# Side-chain replacements in a minibinder against a bacterial PTS IIA component

The target was the bacterial PTS system lactose/cellobiose-specific IIA component.

Target sequence: MTEEKVQAAMMIILHAGDARAICMEALNAVAKNDFELADEKMKLASKEITKAHKIQTDAIQDEAAGEEKSEYSLLFAHAQDTLMTIMSEINLAKQIISISKTVDSRISALEAK

Starting binder sequence: SYFELAFRMFARALVRAMAQGDATLARRLYAAMVDLANFANPRRYRRIFRGSPEHGKVREYARSPNPTVAEVARDVLRFFEQDQ

The two are predicted to dock like this:
Amino acid sequence: MTEEKVQAAMMIILHAGDARAICMEALNAVAKNDFELADEKMKLASKEITKAHKIQTDAIQDEAAGEEKSEYSLLFAHAQDTLMTIMSEINLAKQIISISKTVDSRISALEAK
Amino acid sequence: SYFELAFRMFARALVRAMAQGDATLARRLYAAMVDLANFANPRRYRRIFRGSPEHGKVREYARSPNPTVAEVARDVLRFFEQDQ
Repeated sequence: MTEEKVQAAMMIILHAGDARAICMEALNAVAKNDFELADEKMKLASKEITKAHKIQTDAIQDEAAGEEKSEYSLLFAHAQDTLMTIMSEINLAKQIISISKTVDSRISALEAK
Repeated sequence: SYFELAFRMFARALVRAMAQGDATLARRLYAAMVDLANFANPRRYRRIFRGSPEHGKVREYARSPNPTVAEVARDVLRFFEQDQ
């Protein structure tokens, strides 16, 4: 059914978008030196990415060689591009958090003497 | 097109979320609709939304006594009632 095929792409977009929003919350927490909240948010963002990635993987495995799927291919390609872009953003955010923790630790040590 | 079908499915889900008082889900769906519209053709998708039965429903929810639902509804209208 056409709606079933479209629903997979929709769910990838929705879960990936949620992950990006949660990732932004994590980075906002870093800006306030709340690294515990940042870590908690990044775990939640990673769970959303995992949901989106599983839908993508299942859709690829279920997809047989189709005849007229150019319009679906464009929608699915957008969903995949969205997911891959957001995965890359999250991986960079993890590095930003790691770097920020190191800098904060060194500054805290200096401030303590 | 499959983009239009996805957009219409998001719009129907948006109205259902507003009816259930789930402003958090409504905002997630609104964000997904904006993503699709901006990626594909924002001017065209604004027209699609304005011509849909969901437009009228969202206008009703903009006057909802539930302030978080009303706020999402107003944001939806602000984006989709533009000419550009």

All structures were computer models, and their effects on binding were predicted rather than measured.

## 1. Positions 6 and 39

With phenylalanine in place of Ala6 and asparagine in place of Phe39, the first candidate ranked worse than the starting design, which remained the reference (the best design so far). The binder's Ala6 had rested against target Met10 and Leu75, and its Phe39 against target His78. The candidate could not be placed reliably on the target. Crowding at position 6 or loss of the ring at 39 may have been responsible.

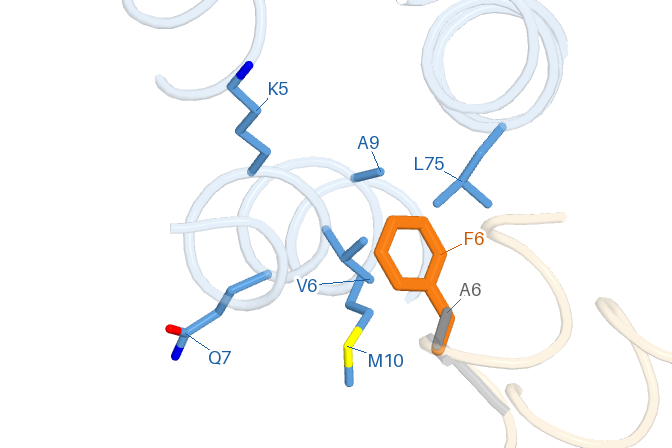
Phenylalanine (orange) in place of Ala6 (gray), overlaid on the reference pose, with target residues including Val6, Met10 and Leu75 in blue. Throughout, dashed lines are the polar contacts of just the one model drawn; the text goes by what most predictions agree on, which may be fewer bonds.

## 2. Positions 2 and 28

Phenylalanine in place of Tyr2, together with lysine in place of Arg28, was predicted to impair binding. Tyr2 had touched target Thr2, Val6, Glu71, Tyr72 and Leu75, while Arg28 had formed a salt bridge with target Asp18. Both replacements were conservative, and without a dependable model of the complex neither could be singled out. Neither was kept.

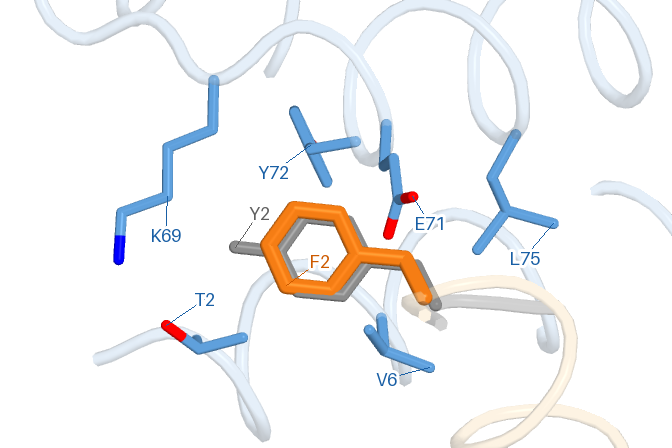
Phenylalanine in place of Tyr2, near target Thr2, Val6, Glu71, Tyr72 and Leu75.

## 3. Positions 30 and 68

A candidate with phenylalanine in place of Tyr30 and aspartate in place of Thr68 ranked about level with the reference, which was retained. Neither original residue had made a persistent contact with the target, which may explain the tolerance, although the candidate's own binding geometry was uncertain.

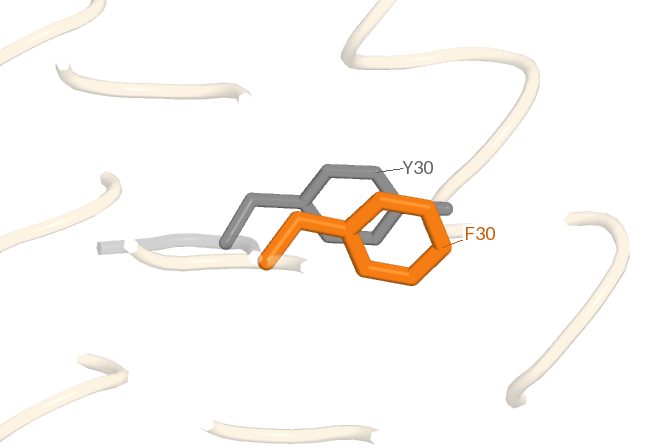
Phenylalanine in place of Tyr30, with no target residue near enough to show.

## 4. Position 6

Isoleucine in place of Ala6 gave a poorer predicted binder and was set aside. No trustworthy pose emerged, but alanine's methyl group had fitted against target Met10 and Leu75. Both larger residues tried here appeared in lower-ranking candidates, suggesting that there was little room to spare, even for a hydrophobic group.

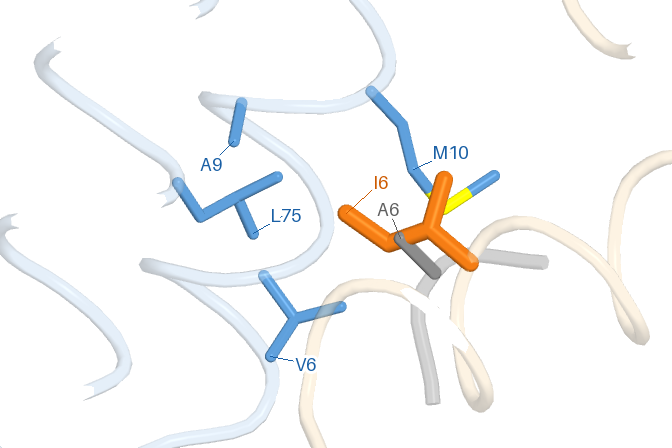
Isoleucine in place of Ala6, beside target Val6, Ala9, Met10 and Leu75.

## 5. Positions 2 and 35

With asparagine in place of Tyr2 and serine in place of Asp35, predicted affinity decreased, and the reference stood. Tyrosine's broad contact with the target and the hydrogen bond from Asp35 to target His78 were both at risk from the smaller side chains. The model was too uncertain to show what survived.

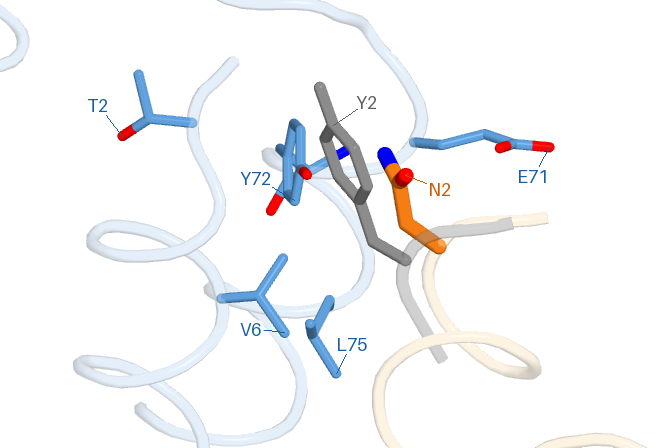
Asparagine in place of Tyr2, with target Thr2, Val6, Glu71, Tyr72 and Leu75.

## 6. Positions 2 and 31

The candidate carrying glutamate in place of Tyr2 and arginine in place of Ala31 was predicted to bind far better and became the reference. Of tyrosine's partners, Glu2 kept only target Leu75. It also lay against target Met1 and Ser73, and hydrogen-bonded to Ser73 and the Leu75 backbone. Arg31 reached target Ala21, whereas alanine had lacked a regular partner, and binder Leu5 lost contact with target Glu3.

A carboxylate is a good hydrogen-bond acceptor, and arginine can span a gap that alanine cannot. Either or both could have contributed.

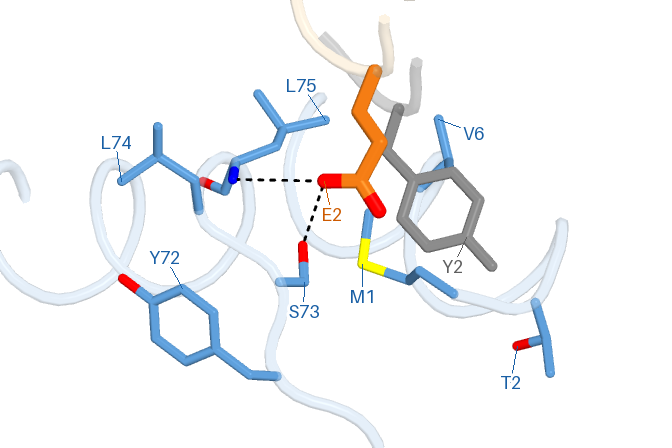
Glutamate in place of Tyr2, among target residues including Met1, Ser73 and Leu75.

## 7. Position 9

Arginine in place of Met9 increased predicted affinity and was carried forward. In the reference, this methionine on the binder's first helix had leaned on target Met10. Arginine preserved that contact and added a salt bridge to target Glu3. Its hydrocarbon stem probably stood in for methionine while its charged tip engaged the acid.

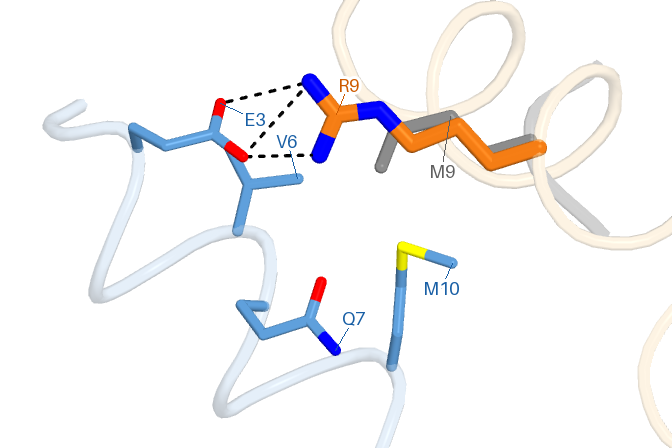
Arginine in place of Met9, with target Glu3, Val6, Gln7 and Met10.

## 8. Positions 3 and 10

Tyrosine in place of Phe3 and methionine in place of Phe10 made a far poorer predicted binder, and both were dropped. Tyr3 still touched target Leu74 and Leu75 and hydrogen-bonded to the Leu74 backbone, but lacked phenylalanine's contact with target His78. The binder's new methionine met target Met10, as Phe10 had, while binder Arg28 lost touch with target Leu14. The added hydrogen bond evidently did not offset the costs of the pair.

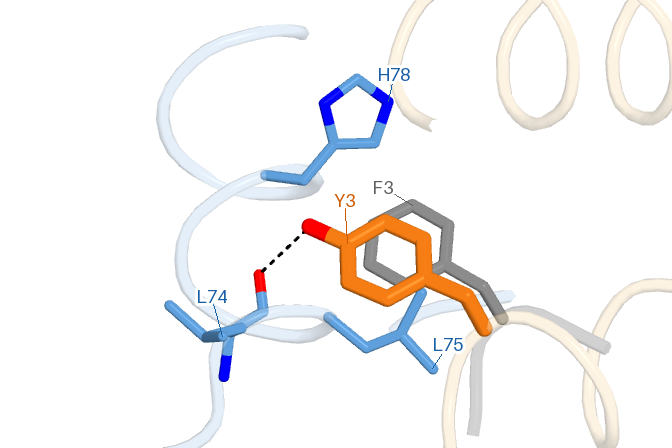
Tyrosine in place of Phe3, beside target Leu74, Leu75 and His78.

## 9. Position 31

With serine in place of Arg31, the candidate ranked worse, so arginine stayed. Arginine had reached target Ala21, but serine made no lasting contact. This single replacement showed that Arg31 contributed to the prediction in its own right, plausibly through its length or its positive charge near target Asp18.

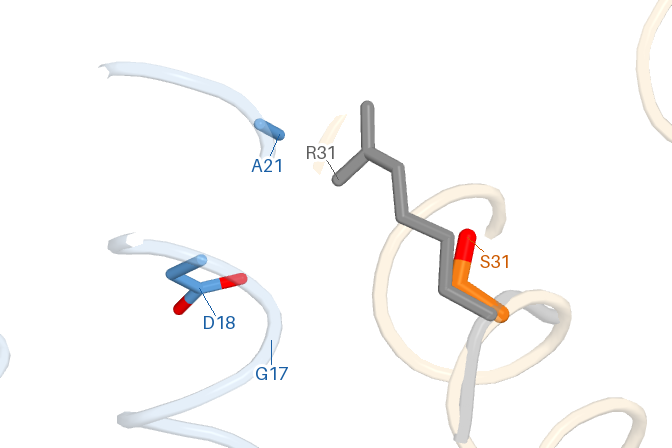
Serine in place of Arg31, with target Gly17, Asp18 and Ala21.

## 10. Positions 3 and 29

Isoleucine in place of Phe3, combined with glutamine in place of Leu29, was predicted to improve binding, and both entered the reference. Ile3 kept the hydrophobic contacts with target Leu74 and Leu75 but gave up His78. Position 29 only grazed target Leu14 before and after. That leucine gained a contact with binder Phe10 and lost one with binder Arg28. The helices may have settled into a better fit, but the two replacements were not separated.

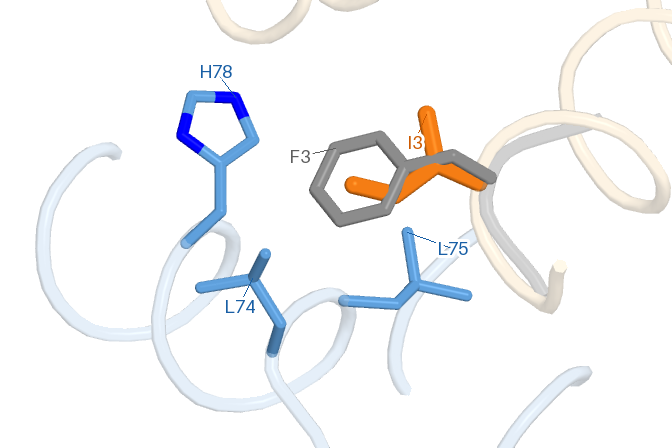
Isoleucine in place of Phe3, beside target Leu74, Leu75 and His78.

## 11. Positions 29 and 68

Asparagine in place of Gln29 and arginine in place of Thr68 left predicted affinity essentially unchanged and were not adopted. Like glutamine, Asn29 merely brushed target Leu14, and position 68 held no stable contact with either side chain. Both sites appeared peripheral.

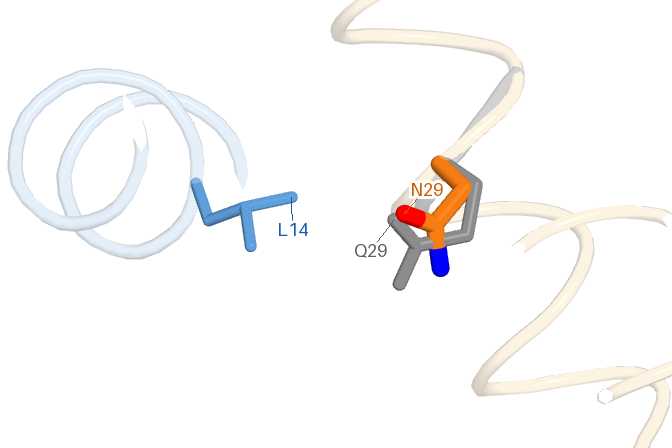
Asparagine in place of Gln29, near target Leu14.

## 12. Position 35

Leucine in place of Asp35 sharply decreased predicted affinity, leaving the reference as it was. Aspartate had lain against target His78 and hydrogen-bonded to it; leucine instead touched target Ile13 and Thr82. Its side chain cannot form hydrogen bonds, and the new nonpolar contacts were apparently a poor exchange.

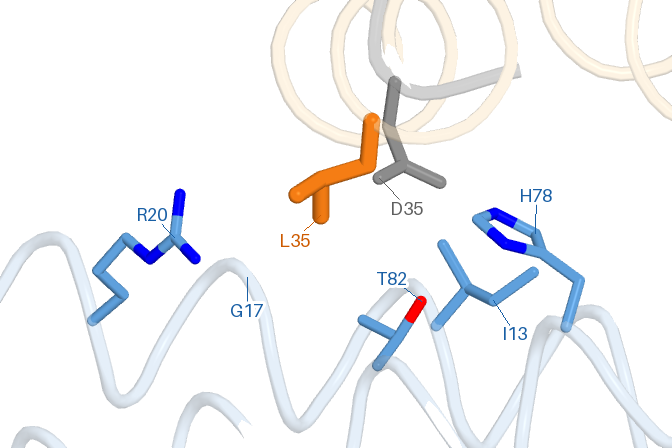
Leucine in place of Asp35, among target residues including Ile13, His78 and Thr82.

## 13. Positions 10 and 31

A candidate with lysine in place of Phe10 and asparagine in place of Arg31 was predicted to bind far worse and was discarded. In the current reference, Phe10 covered target Met10 and Leu14, while Arg31 touched target Ala21 and formed a salt bridge with Asp18. The candidate had no reliable pose. Putting a charge on a hydrophobic patch and removing an ion pair were both plausible costs.

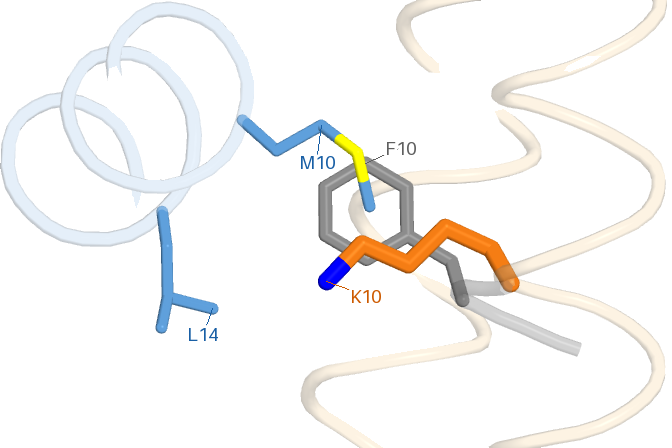
Lysine in place of Phe10, with target Met10 and Leu14.

## 14. Position 25

Glutamate in place of Leu25 produced a better predicted binder, which became the reference. Neither residue consistently touched the target. Elsewhere, binder Arg28 regained its contact with target Leu14, and binder Arg31 lost its contact with target Ala21. Direct contacts did not explain the gain, which may have reflected an indirect effect on the binder's second helix.

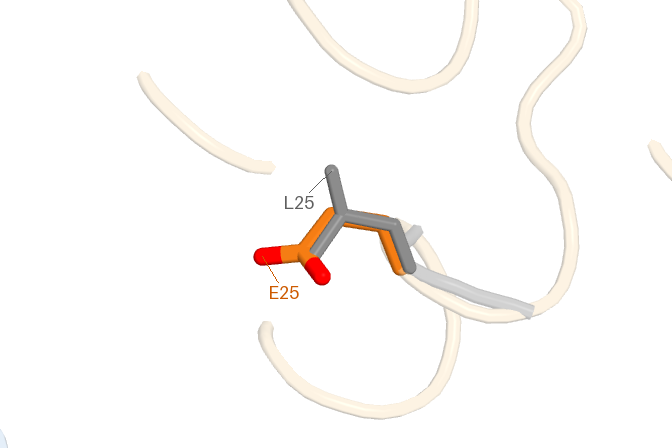
Glutamate in place of Leu25, with no target residue within drawing range.

## 15. Positions 9 and 39

With valine in place of Arg9 and leucine in place of Phe39, the candidate ranked far worse and was not kept. Valine still met target Met10 but could not reproduce the salt bridge to Glu3. Phe39 had spanned target Leu74 and His78, whereas leucine reached only the histidine. Each replacement removed an interaction, so both may have mattered.

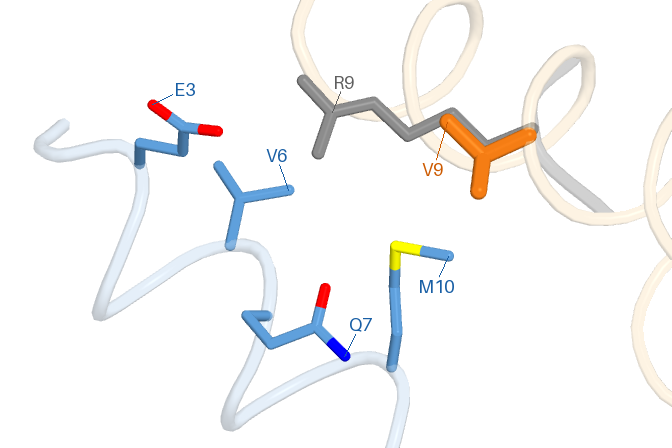
Valine in place of Arg9, near target Glu3, Val6, Gln7 and Met10.

## 16. Position 9

Tryptophan in place of Arg9 was predicted to impair binding, and arginine was retained. Contact with target Met10 persisted, but the salt bridge to target Glu3 disappeared, as did the contact between binder Arg28 and target Leu14. Methionine, valine and tryptophan had all reached Met10, so arginine's advantage most likely lay in its charge.

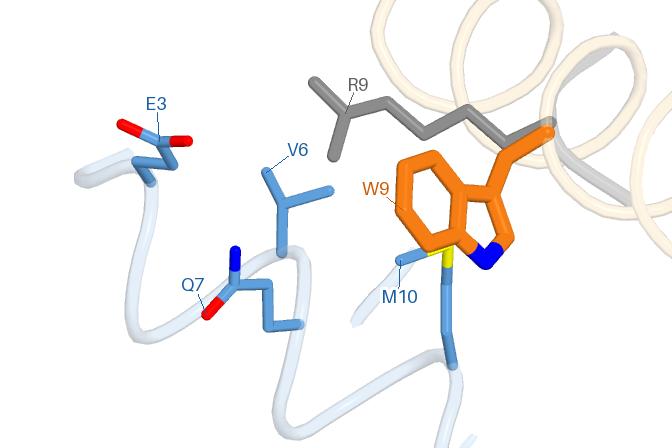
Tryptophan in place of Arg9, near target Glu3, Val6, Gln7 and Met10.

## 17. Positions 28 and 36

Glutamate in place of both Arg28 and Leu36 greatly decreased predicted affinity, and the reference stood. Arg28 had rested on target Leu14 and paired with Asp18, while Leu36 had only skirted target Ile13, Leu75 and His78. The complex could not be modelled with confidence. Glu28 might have repelled Asp18, and Glu36 might have brought a charge into largely nonpolar surroundings.

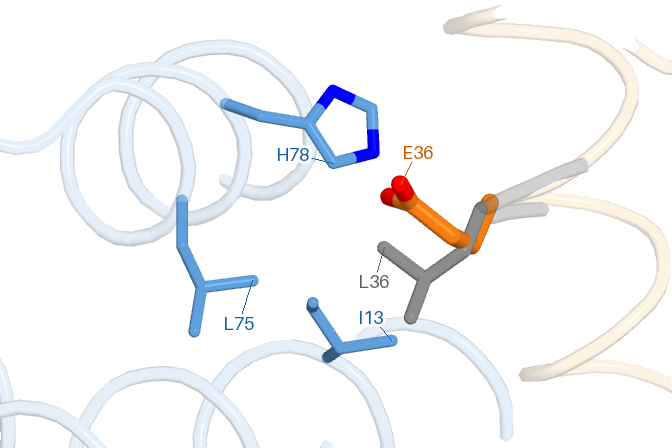
Glutamate in place of Leu36, overlaid on the reference pose, with target Ile13, Leu75 and His78.

## 18. Positions 32 and 35

Phenylalanine in place of Ala32 and valine in place of Asp35 gave a much poorer predicted binder, which was set aside. Ala32 had sat just within reach of target Ile13 and Leu14, where a ring might not have fitted. Valine could not supply aspartate's hydrogen bond to target His78. With the pose unresolved, both explanations remained tentative.

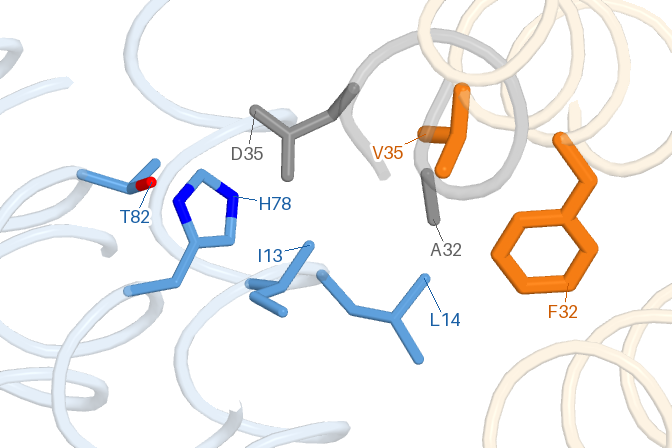
Valine in place of Asp35 and phenylalanine in place of Ala32, overlaid on the reference pose, with target Ile13, Leu14, His78 and Thr82.

## 19. Position 35

With asparagine in place of Asp35, the candidate ranked about the same, and the reference kept aspartate. Asparagine preserved the hydrogen bond to target His78 and added a contact with target Ile13. Since the candidates with serine, leucine or valine here had all ranked lower, the position seemed to need a hydrogen-bonding group of suitable reach more than a negative charge.

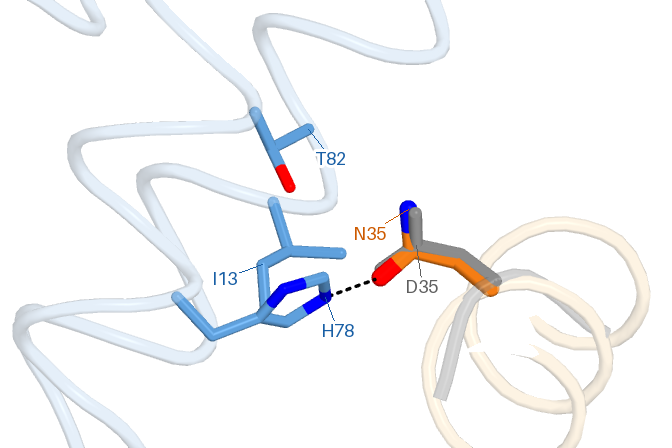
Asparagine in place of Asp35, with target Ile13, His78 and Thr82.

## The final design and what the predictions favored

Candidate 14 was the best overall and was predicted to bind far better than the starting design. Its confidently modelled complex carried the replacements Glu2, Ile3, Arg9, Glu25, Gln29 and Arg31 in the binder.

Final binder sequence: SEIELAFRRFARALVRAMAQGDATEARRQYRAMVDLANFANPRRYRRIFRGSPEHGKVREYARSPNPTVAEVARDVLRFFEQDQ

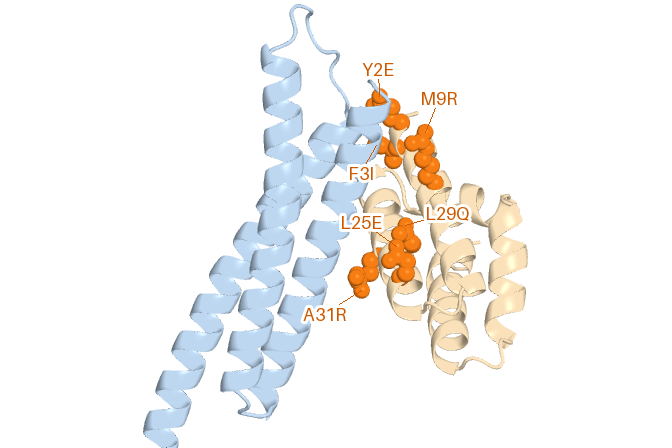
The final complex, with the target in pale blue, the binder in pale orange and the side chains that differ from the start as orange spheres.

On the binder's first helix, the predictions favored a hydrophobic face with polar partners at its edges. Ile3 met target Leu74 and Leu75, a small Ala6 fitted against target Met10 and Leu75, and Phe10 covered target Met10 and Leu14. Beside them, Glu2 hydrogen-bonded to target Ser73, and the long, positive Arg9 paired with target Glu3.

On the second helix, they favored arginines at 28 and 31 facing target Asp18, aspartate or asparagine at 35 for target His78, and an aromatic ring at 39 against target Leu74 and His78. Glutamate was preferred to leucine at 25 despite having no steady partner. The evidence for positions 2, 3, 10, 28 and 39 came only from paired replacements and was less certain.

The predictions argued most directly against enlarging Ala6, giving up the arginine at 9 or 31, and making position 35 hydrophobic.